Side-chain replacements in a nanobody against the phage tail assembly chaperone TAC

Target, phage tail assembly chaperone protein (TAC): MQILKISIPELDKKPFQVPTSNKNVKEMYRYQLAVATLTNNITDENYAEQSLKLMDTSFDYLKDVLKLTDKQIKIIDEEMDLDGMQKIINKVSARLMGMSEEEADSLDSEETEAGE

Starting nanobody, numbered sequentially along the chain: QVQLVESGGGLVQAGDSLTLSCAASGRTSSIIVMGWFRQHPGKEREFVASIVLSSGSTYYADSVKGRFTISRDDVKNMVYLQMNSLKPEDTAVYYCAALTRRRIGGLRLLEFYWGQGTQVTVSS

Backbone model:
């Protein structure tokens, strides 16, 4: 079982130790199923409610996989916006799917033009 | 959005080789990683191998490293899993998976898509 080192300097100067355990892979699946369920049900009328549910699910996912302390949860909740939190979620998910840290970090600088 | 179709499963003898194929269609430009998972009878799906489409980087579960090779054909939007030196322990339903980009309300989400699976049975 591989243990991933995932650097999230906003939360901790030391990299998080994330095992590629069946438990953590299942948490990623649970999160992705919840995302699909919530986003398929979004309407103009329920947008605020569905967004709050997605945020709660996102906190649960990060807390369980990264083993976040109360202090780190407070940083995400009080010092970050949704885009910042989503970047962390994307990095964790991409790393669990087998991307290197460098590849996962490049997701936010998405290139729209194919170089070749 | 993205559809995945696996093929190439079957019944083989221990020590044999088998190649699985996965064809992607739909919004394929949104795919960032393709890979394979497997599900043993009565167990949960487990990671087997993945390939990052932008770089071609590959990753493998320890149990298959050195025996399995993932590869791709970018023109055909195909991903392959070459399985060599098969063991009875490799018996499972193999699922192709894709991690894709999706944008909703300004958020950049990642979503998984799965194929229907293909059975691989390795007899001793």
């Amino acid at each position: 079982m591989q243990i991933l080192k995932i650097s999230i300097p906003e939360l901790d100067k030391k990299p998080f130790q994330v095992p590629t355990s069946n438990k953590n892979v299942k948490e990623m699946y649970r999160y992705q199923l919840a995302v699909a369920t919530l986003t398929n049900n979004i309407t103009d009328e329920n947008y605020a409610e569905q967004s709050l549910k997605l945020m709660d699910t996102s906190f649960d996912y990060l807390k369980d996989v990264l083993k976040l302390t109360d202090k780190q949860i407070k940083i995400i909740d009080e010092e970050m916006d949704l885009d910042g939190m989503q970047k962390i979620i994307n990095k964790v998910s991409a790393r669990l799917m087998g991307m290197s840290e460098e590849e996962a970090d490049s997701l936010d600088s998405e290139e729209t033009e194919a170089g070749e | 959005q993205v559809q995945l179709v696996e093929s190439g499963g079957g019944l083989v003898q221990a020590g044999d080789s088998l190649t699985l194929s996965c064809a992607a269609s739909g919004r394929t430009s949104s795919i960032i990683v393709m890979g394979w998972f497997r599900q043993h009878p009565g167990k949960e799906r487990e990671f087997v191998a993945s390939i990052v489409l932008s770089s071609g980087s590959t990753y493998y579960a320890d149990s298959v490293k050195g025996r399995f090779t993932i590869s791709r054909d970018d023109v055909k939007n195909m991903v392959y899993l070459q399985m060599n030196s098969l063991k009875p322990e490799d018996t499972a339903v193999y699922y192709c998976a894709a991690l894709t980009r999706r944008r909703i309300g300004g958020l950049r989400l990642l979503e998984f898509y799965w194929g229907q699976g293909t059975q691989v049975t390795v007899s001793s």

All structures and binding outcomes described here were predicted by computation, and none was measured.

Mutant 1. The starting nanobody, as parent, received three replacements: tyrosine 59 to asparagine in CDR2, and arginine 102 to glutamate and isoleucine 104 to leucine in CDR3. Tyr59 had lain along target Gly98, Met99 and Ser100, hydrogen bonding to the Ser100 backbone and Glu103. Arg102 had grazed target Thr39, and Ile104 had packed against it. The mutant was predicted to be a far stronger binder and became the parent. Asn59 hydrogen bonded to the target's Gly98 backbone, Glu102 found no steady partner, and Leu104 reached target Leu38. Binder Arg101 and Leu110 also gained contact with target Leu107. Better nonpolar packing may have helped, though no single replacement could be credited from this mutant.

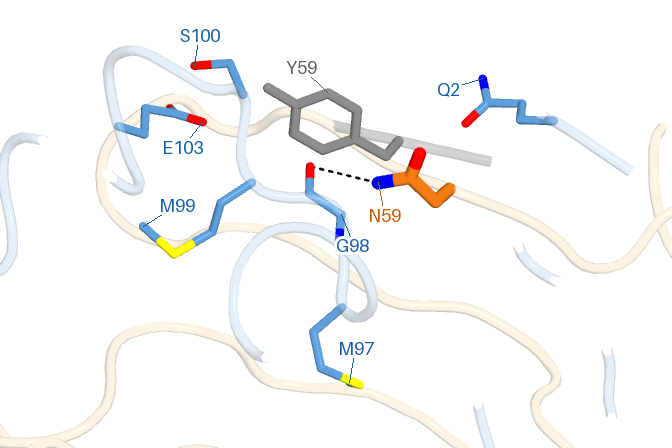
Tyrosine 59 (gray) to asparagine (orange), with target residues in blue, including Gly98, Met99, Ser100 and Glu103. Each close-up shows one of several predicted models, with close polar atoms joined by dashes; a bond that most other predictions lack is treated as absent in the text.

Mutant 2. Leucine 99 and leucine 110, both in CDR3, were each changed to isoleucine. Leu99 had rested on target Met97. Leu110 had packed against target Asn90, Ala94 and Leu107, its backbone hydrogen bonding to Gln32. Given these replacements, the nanobody was expected to bind far worse, and the parent was kept. The pose shifted: Ile99 moved to target Leu107, Ile110 retained only Asn90, and binder Val33 and Ser50 lost their hold on target Met97. Isoleucine branches closer to the backbone than leucine, a shape that one or both sites may not have accommodated.

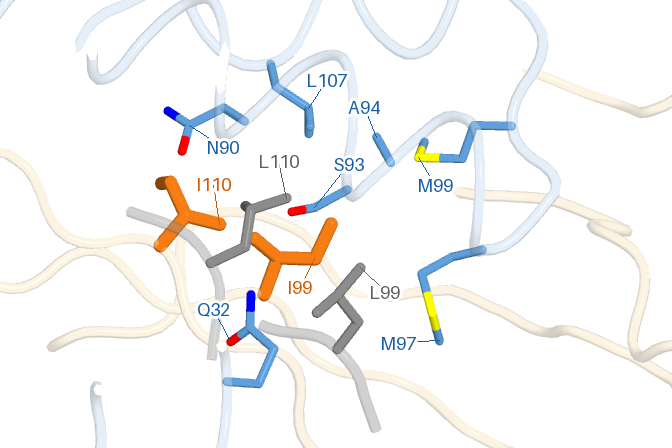
Leucine 99 and leucine 110 to isoleucine, with target Gln32, Asn90, Ala94, Met97 and Leu107.

Mutant 3. The replacements were serine 54 to tyrosine in CDR2, and arginine 103 to isoleucine and leucine 109 to phenylalanine in CDR3. Ser54 had only brushed target Glu103, Arg103 had lacked a steady contact, and Leu109 had packed on target Gln86. The set was predicted to fall far short of the parent and was dropped. Tyr54 reached target Ser106 and Thr112, Phe109 added target Leu54, and Ile103 remained unengaged. However, binder Ser50, Ser55 and Asp62 lost their hydrogen bonds to the target, suggesting that the added bulk disturbed the fit of CDR2.

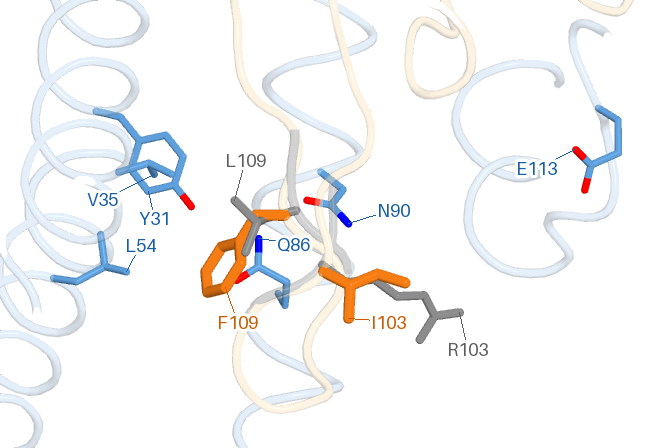
Leucine 109 to phenylalanine and arginine 103 to isoleucine, with target Val35, Leu54, Gln86 and Asn90.

Mutant 4. This mutant combined asparagine 59 to tyrosine with arginine 108 to asparagine in CDR3. Asn59 had bonded to the target's Gly98 backbone. Arg108 had formed a salt bridge with target Glu113 and hydrogen bonds to Asn90 and the Asp108 backbone. The mutant was modelled as a far weaker binder and was not kept. Tyr59 engaged target Ser100 and Glu103, while Asn108 bonded through its backbone to target Gln86 and Asn90. Binder Arg101 and Leu110 left target Leu107. The short, neutral asparagine probably could not hold the target's acidic tail, although the tyrosine may have shared responsibility.

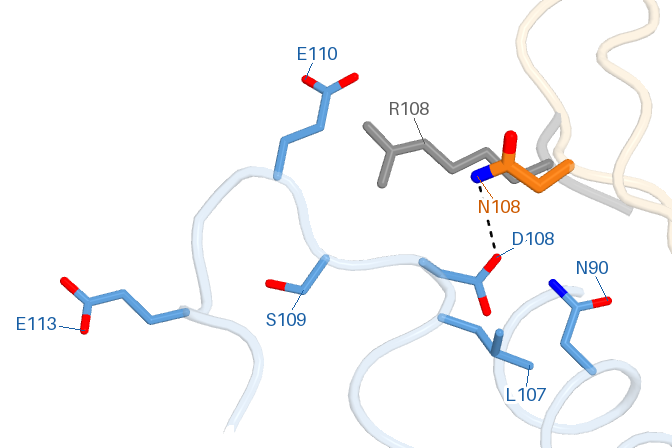
Arginine 108 to asparagine, with target Asn90, Leu107, Asp108 and Glu113.

Mutant 5. The replacements were valine 52 to alanine in CDR2, leucine 104 to tyrosine and arginine 108 to proline. Val52 had packed on target Met99 and Leu104 on target Leu38, while Arg108 had linked target Asn90 with the acidic tail. With these changes the nanobody was expected to bind far worse, so the parent stood. No reliable pose emerged, leaving no contacts to explain the result. Proline lacks an amide hydrogen and restricts the backbone, so it may have distorted CDR3.

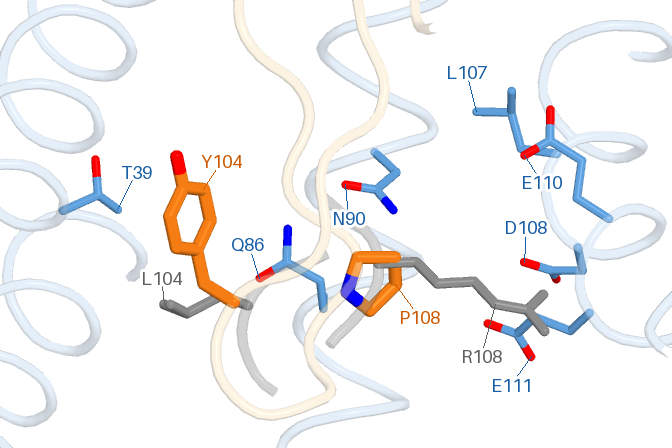
Arginine 108 to proline and leucine 104 to tyrosine, with target Thr39, Gln86, Asn90 and Asp108.

Mutant 6. Valine 52 and arginine 103 were each changed to histidine, and arginine 108 to valine. Val52 had touched target Met99, Arg103 nothing consistently, and Arg108 target Asn90, Asp108 and Glu113. The set was predicted to underperform the parent by a wide margin and was discarded. The complex again could not be modelled with confidence. Mutants 5 and 6 both gave up Val52 and Arg108, which cast suspicion on those losses without separating them.

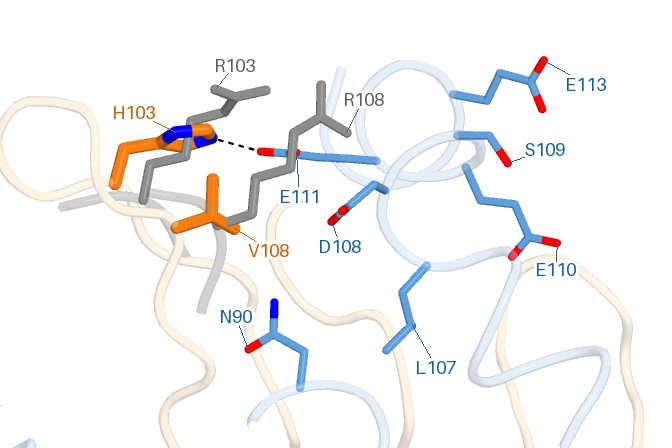
Arginine 108 to valine and arginine 103 to histidine, with target Asn90, Asp108, Glu111 and Glu113.

Mutant 7. Two CDR3 replacements were paired, leucine 109 to threonine and phenylalanine 112 to glutamine. Leu109 had packed on target Gln86, and the Phe112 ring had sat among target Met28, Tyr29, Gln32 and Met97. The computed outcome was a far weaker binder, and the parent was retained. Thr109 still touched Gln86, but Gln112 lost Tyr29 and Met97, and the salt bridge from binder Glu44 to target Lys26 disappeared. A polar amide was probably a poor substitute for a ring in this largely hydrophobic site.

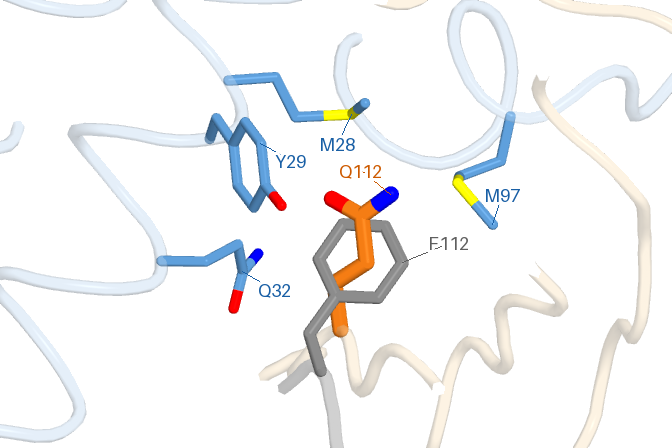
Phenylalanine 112 to glutamine, with target Met28, Tyr29, Gln32 and Met97.

Mutant 8. The sole replacement was leucine 104 to isoleucine, at a position that had packed on target Leu38. Given this change, the nanobody was predicted to bind far worse, and leucine stayed. Ile104 touched target Thr39 instead, as in the starting design, and binder Leu110 lost target Leu107. Since the two residues are isomers, the difference presumably lay in shape, with leucine's more distant branch reaching the better hydrophobic partner. This suggested that Leu104 had contributed to the gain in mutant 1.

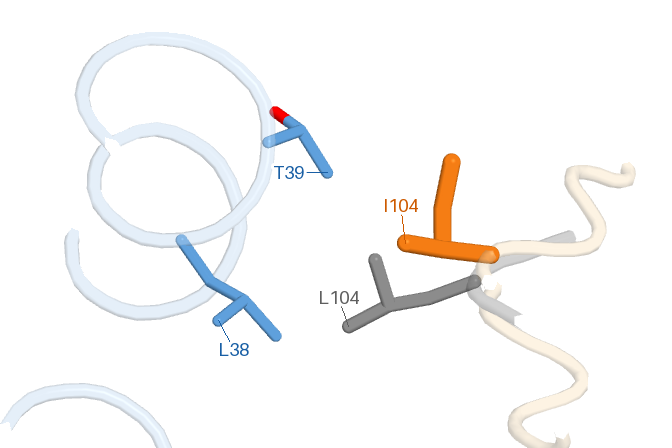
Leucine 104 to isoleucine, with target Leu38 and Thr39.

Mutant 9. The replacement was asparagine 59 to methionine. Asn59 had met the target through a hydrogen bond to the Gly98 backbone. This mutant was predicted to outperform the parent and took its place. Met59 packed against target Leu96, Met97 and Gly98, and framework Phe47 gained contact with target Val25. A flexible, nonpolar side chain apparently suited this hydrophobic helix end well enough to outweigh the lost hydrogen bond.

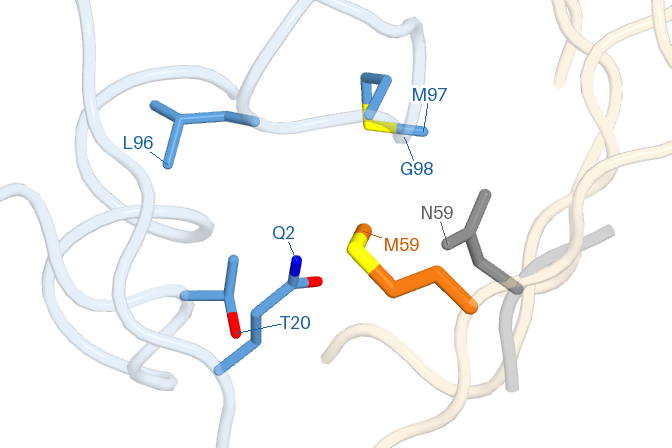
Asparagine 59 to methionine, with target Thr20, Leu96, Met97 and Gly98.

Mutant 10. The replacements were methionine 59 to tyrosine and phenylalanine 112 to leucine. Met59 had covered target Leu96, Met97 and Gly98, and Phe112 had contacted target Met28, Gln32 and Met97. The mutant was modelled as a weaker binder and was set aside. Tyr59 kept Gly98 and hydrogen bonded to target Gln2 but left Leu96 and Met97, while the smaller Leu112 no longer reached Met28. Both positions gave up hydrophobic packing, so either could have caused the decline.

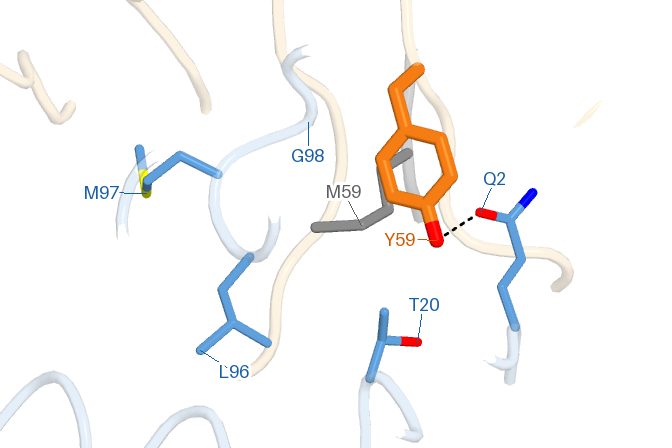
Methionine 59 to tyrosine, with target Gln2, Leu96, Met97 and Gly98.

Mutant 11. The only replacement was phenylalanine 112 to tyrosine, adding a hydroxyl to the ring that had packed on target Met28, Gln32 and Met97. With it, the nanobody was expected to bind far worse, and phenylalanine was kept. Tyr112 retained Gln32 but lost both methionines, and binder Val33 lost target Met99. The site probably offered the hydroxyl neither room nor a polar partner. Together with the glutamine and leucine mutants, this pointed to a need for a large, wholly nonpolar side chain.

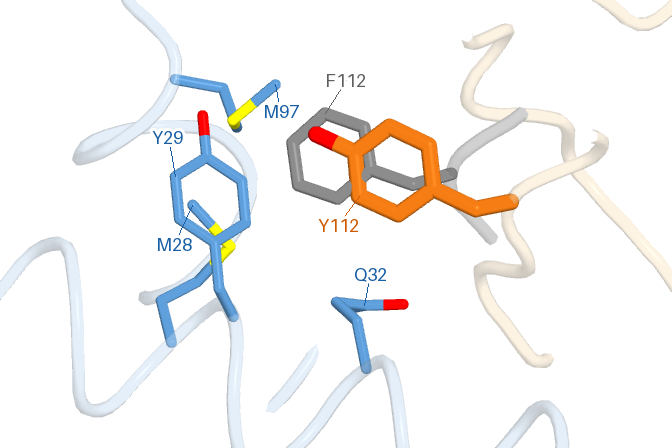
Phenylalanine 112 to tyrosine, with target Met28, Tyr29, Gln32 and Met97.

Mutant 12. Isoleucine 32 in CDR1 was changed to valine, and leucine 107 and arginine 108 in CDR3 each to tyrosine. Ile32 had packed on target Met99 and Leu107, and the binder's Leu107 on target Leu82 and Gln86. Arg108 had bonded to target Asn90 and Asp108 and, in this parent, formed a salt bridge with target Glu111. The set was predicted to rank far below the parent and was dropped. Val32 kept only Met99, Tyr107 exchanged Leu82 for the charged target Asp83 and Lys87, and Tyr108 packed against the tail without a salt bridge. Binder Leu110 also lost target Gln32 and Asn90, suggesting that the adjacent rings displaced the loop.

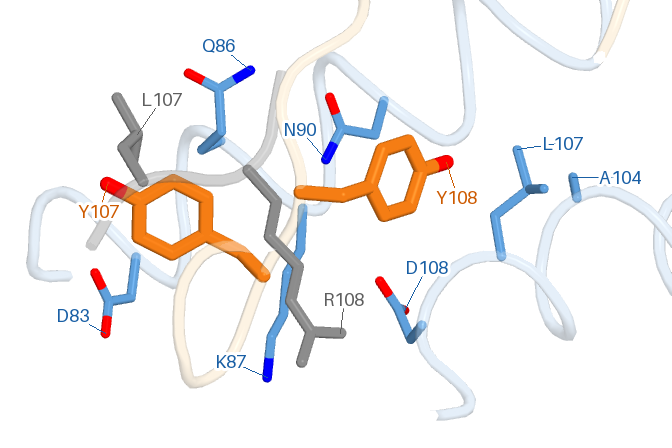
Leucine 107 and arginine 108 to tyrosine, with target Asp83, Gln86, Lys87, Asn90 and Asp108.

Mutant 13. The replacements, both in CDR3, were glutamate 102 to arginine and glutamate 111 to lysine. Glu102 had made no steady contact, and the binder's Glu111 had just skimmed target Gln32. The mutant was predicted to be a stronger binder and became the parent. The restored Arg102 packed on target Thr39 and Glu116. Lys111 lay against target Val35 and Thr39 and hydrogen bonded to Thr39 and Asn40, although binder Arg108 lost its salt bridge. Longer side chains and a more positive charge near the acidic tail may both have helped, but the replacements were not tested separately.

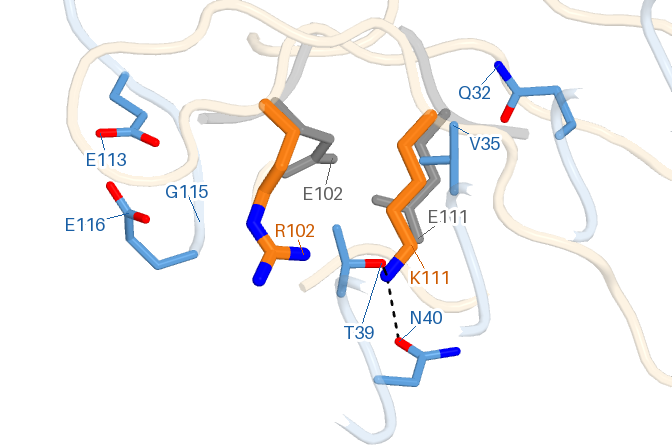
Glutamate 111 to lysine and glutamate 102 to arginine, with target Val35, Thr39, Asn40 and Glu116.

Mutant 14. The replacements were arginine 27 to histidine and valine 33 to serine in CDR1, and valine 52 to lysine. Arg27 had touched target Gly115, Val33 target Met97 and Met99, and Val52 target Gly98 and Met99. So altered, the nanobody was expected to bind far worse, and the parent remained. No dependable pose was found, so the cause was uncertain. Putting polar and charged groups in place of the valines plausibly spoiled the packing around the target's methionines.

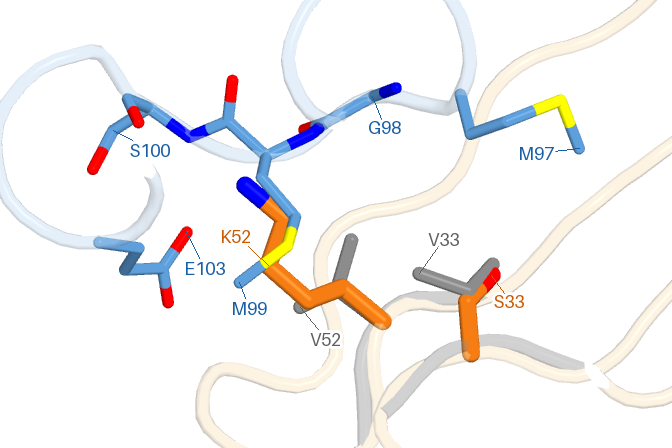
Valine 52 to lysine and valine 33 to serine, overlaid on the parent's pose, with target Met97, Gly98 and Met99.

Mutant 15. This mutant paired arginine 27 to asparagine with leucine 110 to phenylalanine. Arg27 had rested on target Gly115, and Leu110 had packed on target Asn90 and Leu107, its backbone bonding to Gln32. The pair was predicted to trail the parent by far and was not adopted. Asn27 made no steady contact. Phe110 added packing on target Gln32 and Met97 but lost the backbone hydrogen bond, while binder Ile32, Arg45 and Phe47 lost contacts of their own. The ring may have crowded a site that, as mutant 2 also suggested, fitted leucine closely.

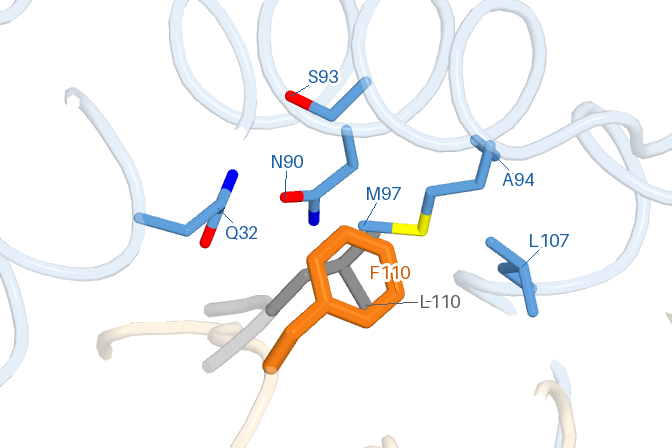
Leucine 110 to phenylalanine, with target Gln32, Asn90, Met97 and Leu107.

Mutant 16. The replacements were arginine 27 to methionine and leucine 107 to glycine. Arg27 had contacted target Gly115, and the binder's Leu107 target Leu82 and Gln86. The mutant was modelled as a far weaker binder and was not kept. Met27 touched target Ala114, Gly107 had no steady contact, and binder Leu109 moved from target Gln86 to Val35. Glycine probably removed an anchor and loosened the loop, though the loss of positive charge near the acidic tail may also have mattered.

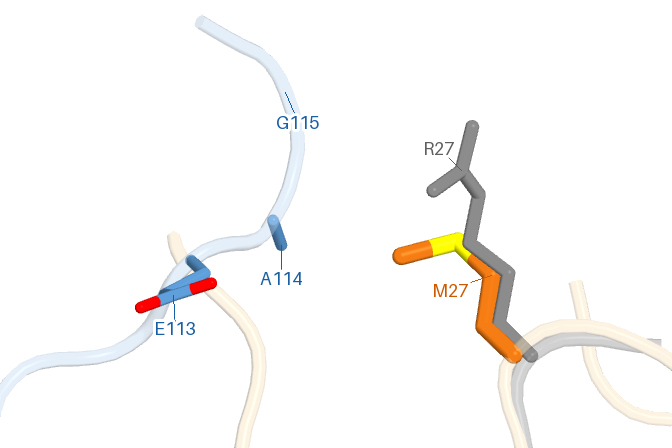
Arginine 27 to methionine, with target Glu113, Ala114 and Gly115.

The best design overall was mutant 13, which had a confidently modelled interface and was predicted to bind far better than the starting nanobody. Its net replacements were tyrosine 59 to methionine, isoleucine 104 to leucine and glutamate 111 to lysine.

Final nanobody: QVQLVESGGGLVQAGDSLTLSCAASGRTSSIIVMGWFRQHPGKEREFVASIVLSSGSTMYADSVKGRFTISRDDVKNMVYLQMNSLKPEDTAVYYCAALTRRRLGGLRLLKFYWGQGTQVTVSS

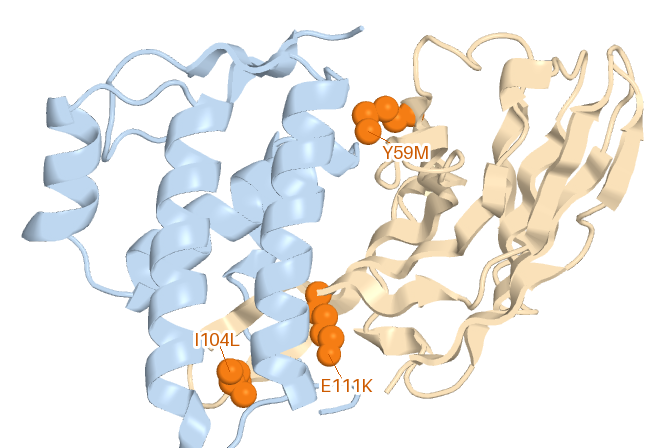
The whole final complex, with the target pale blue, the nanobody pale orange and the side chains that differ from the start as orange spheres.

Against TAC, the predictions favored closely fitted nonpolar side chains. Single replacements supported methionine at binder position 59 beside target Leu96 and Met97, leucine at 104 near target Leu38, and phenylalanine at 112 against target Met28, Gln32 and Met97. Combined replacements suggested keeping binder Val33 and Val52 on target Met99, along with the CDR3 leucines at 99, 107 and 110, which met target Met97, Leu82 and Leu107, respectively.

Around this core, the predictions favored long, basic side chains: Lys111 toward target Thr39 and Asn40, and Arg27, Arg102 and Arg108 toward the acidic tail, although none was tested alone. They disfavored a polar group at binder position 112, isoleucine in place of the interface leucines, and mutants that added rings at positions 107 to 110, where new contacts came with the loss of established ones.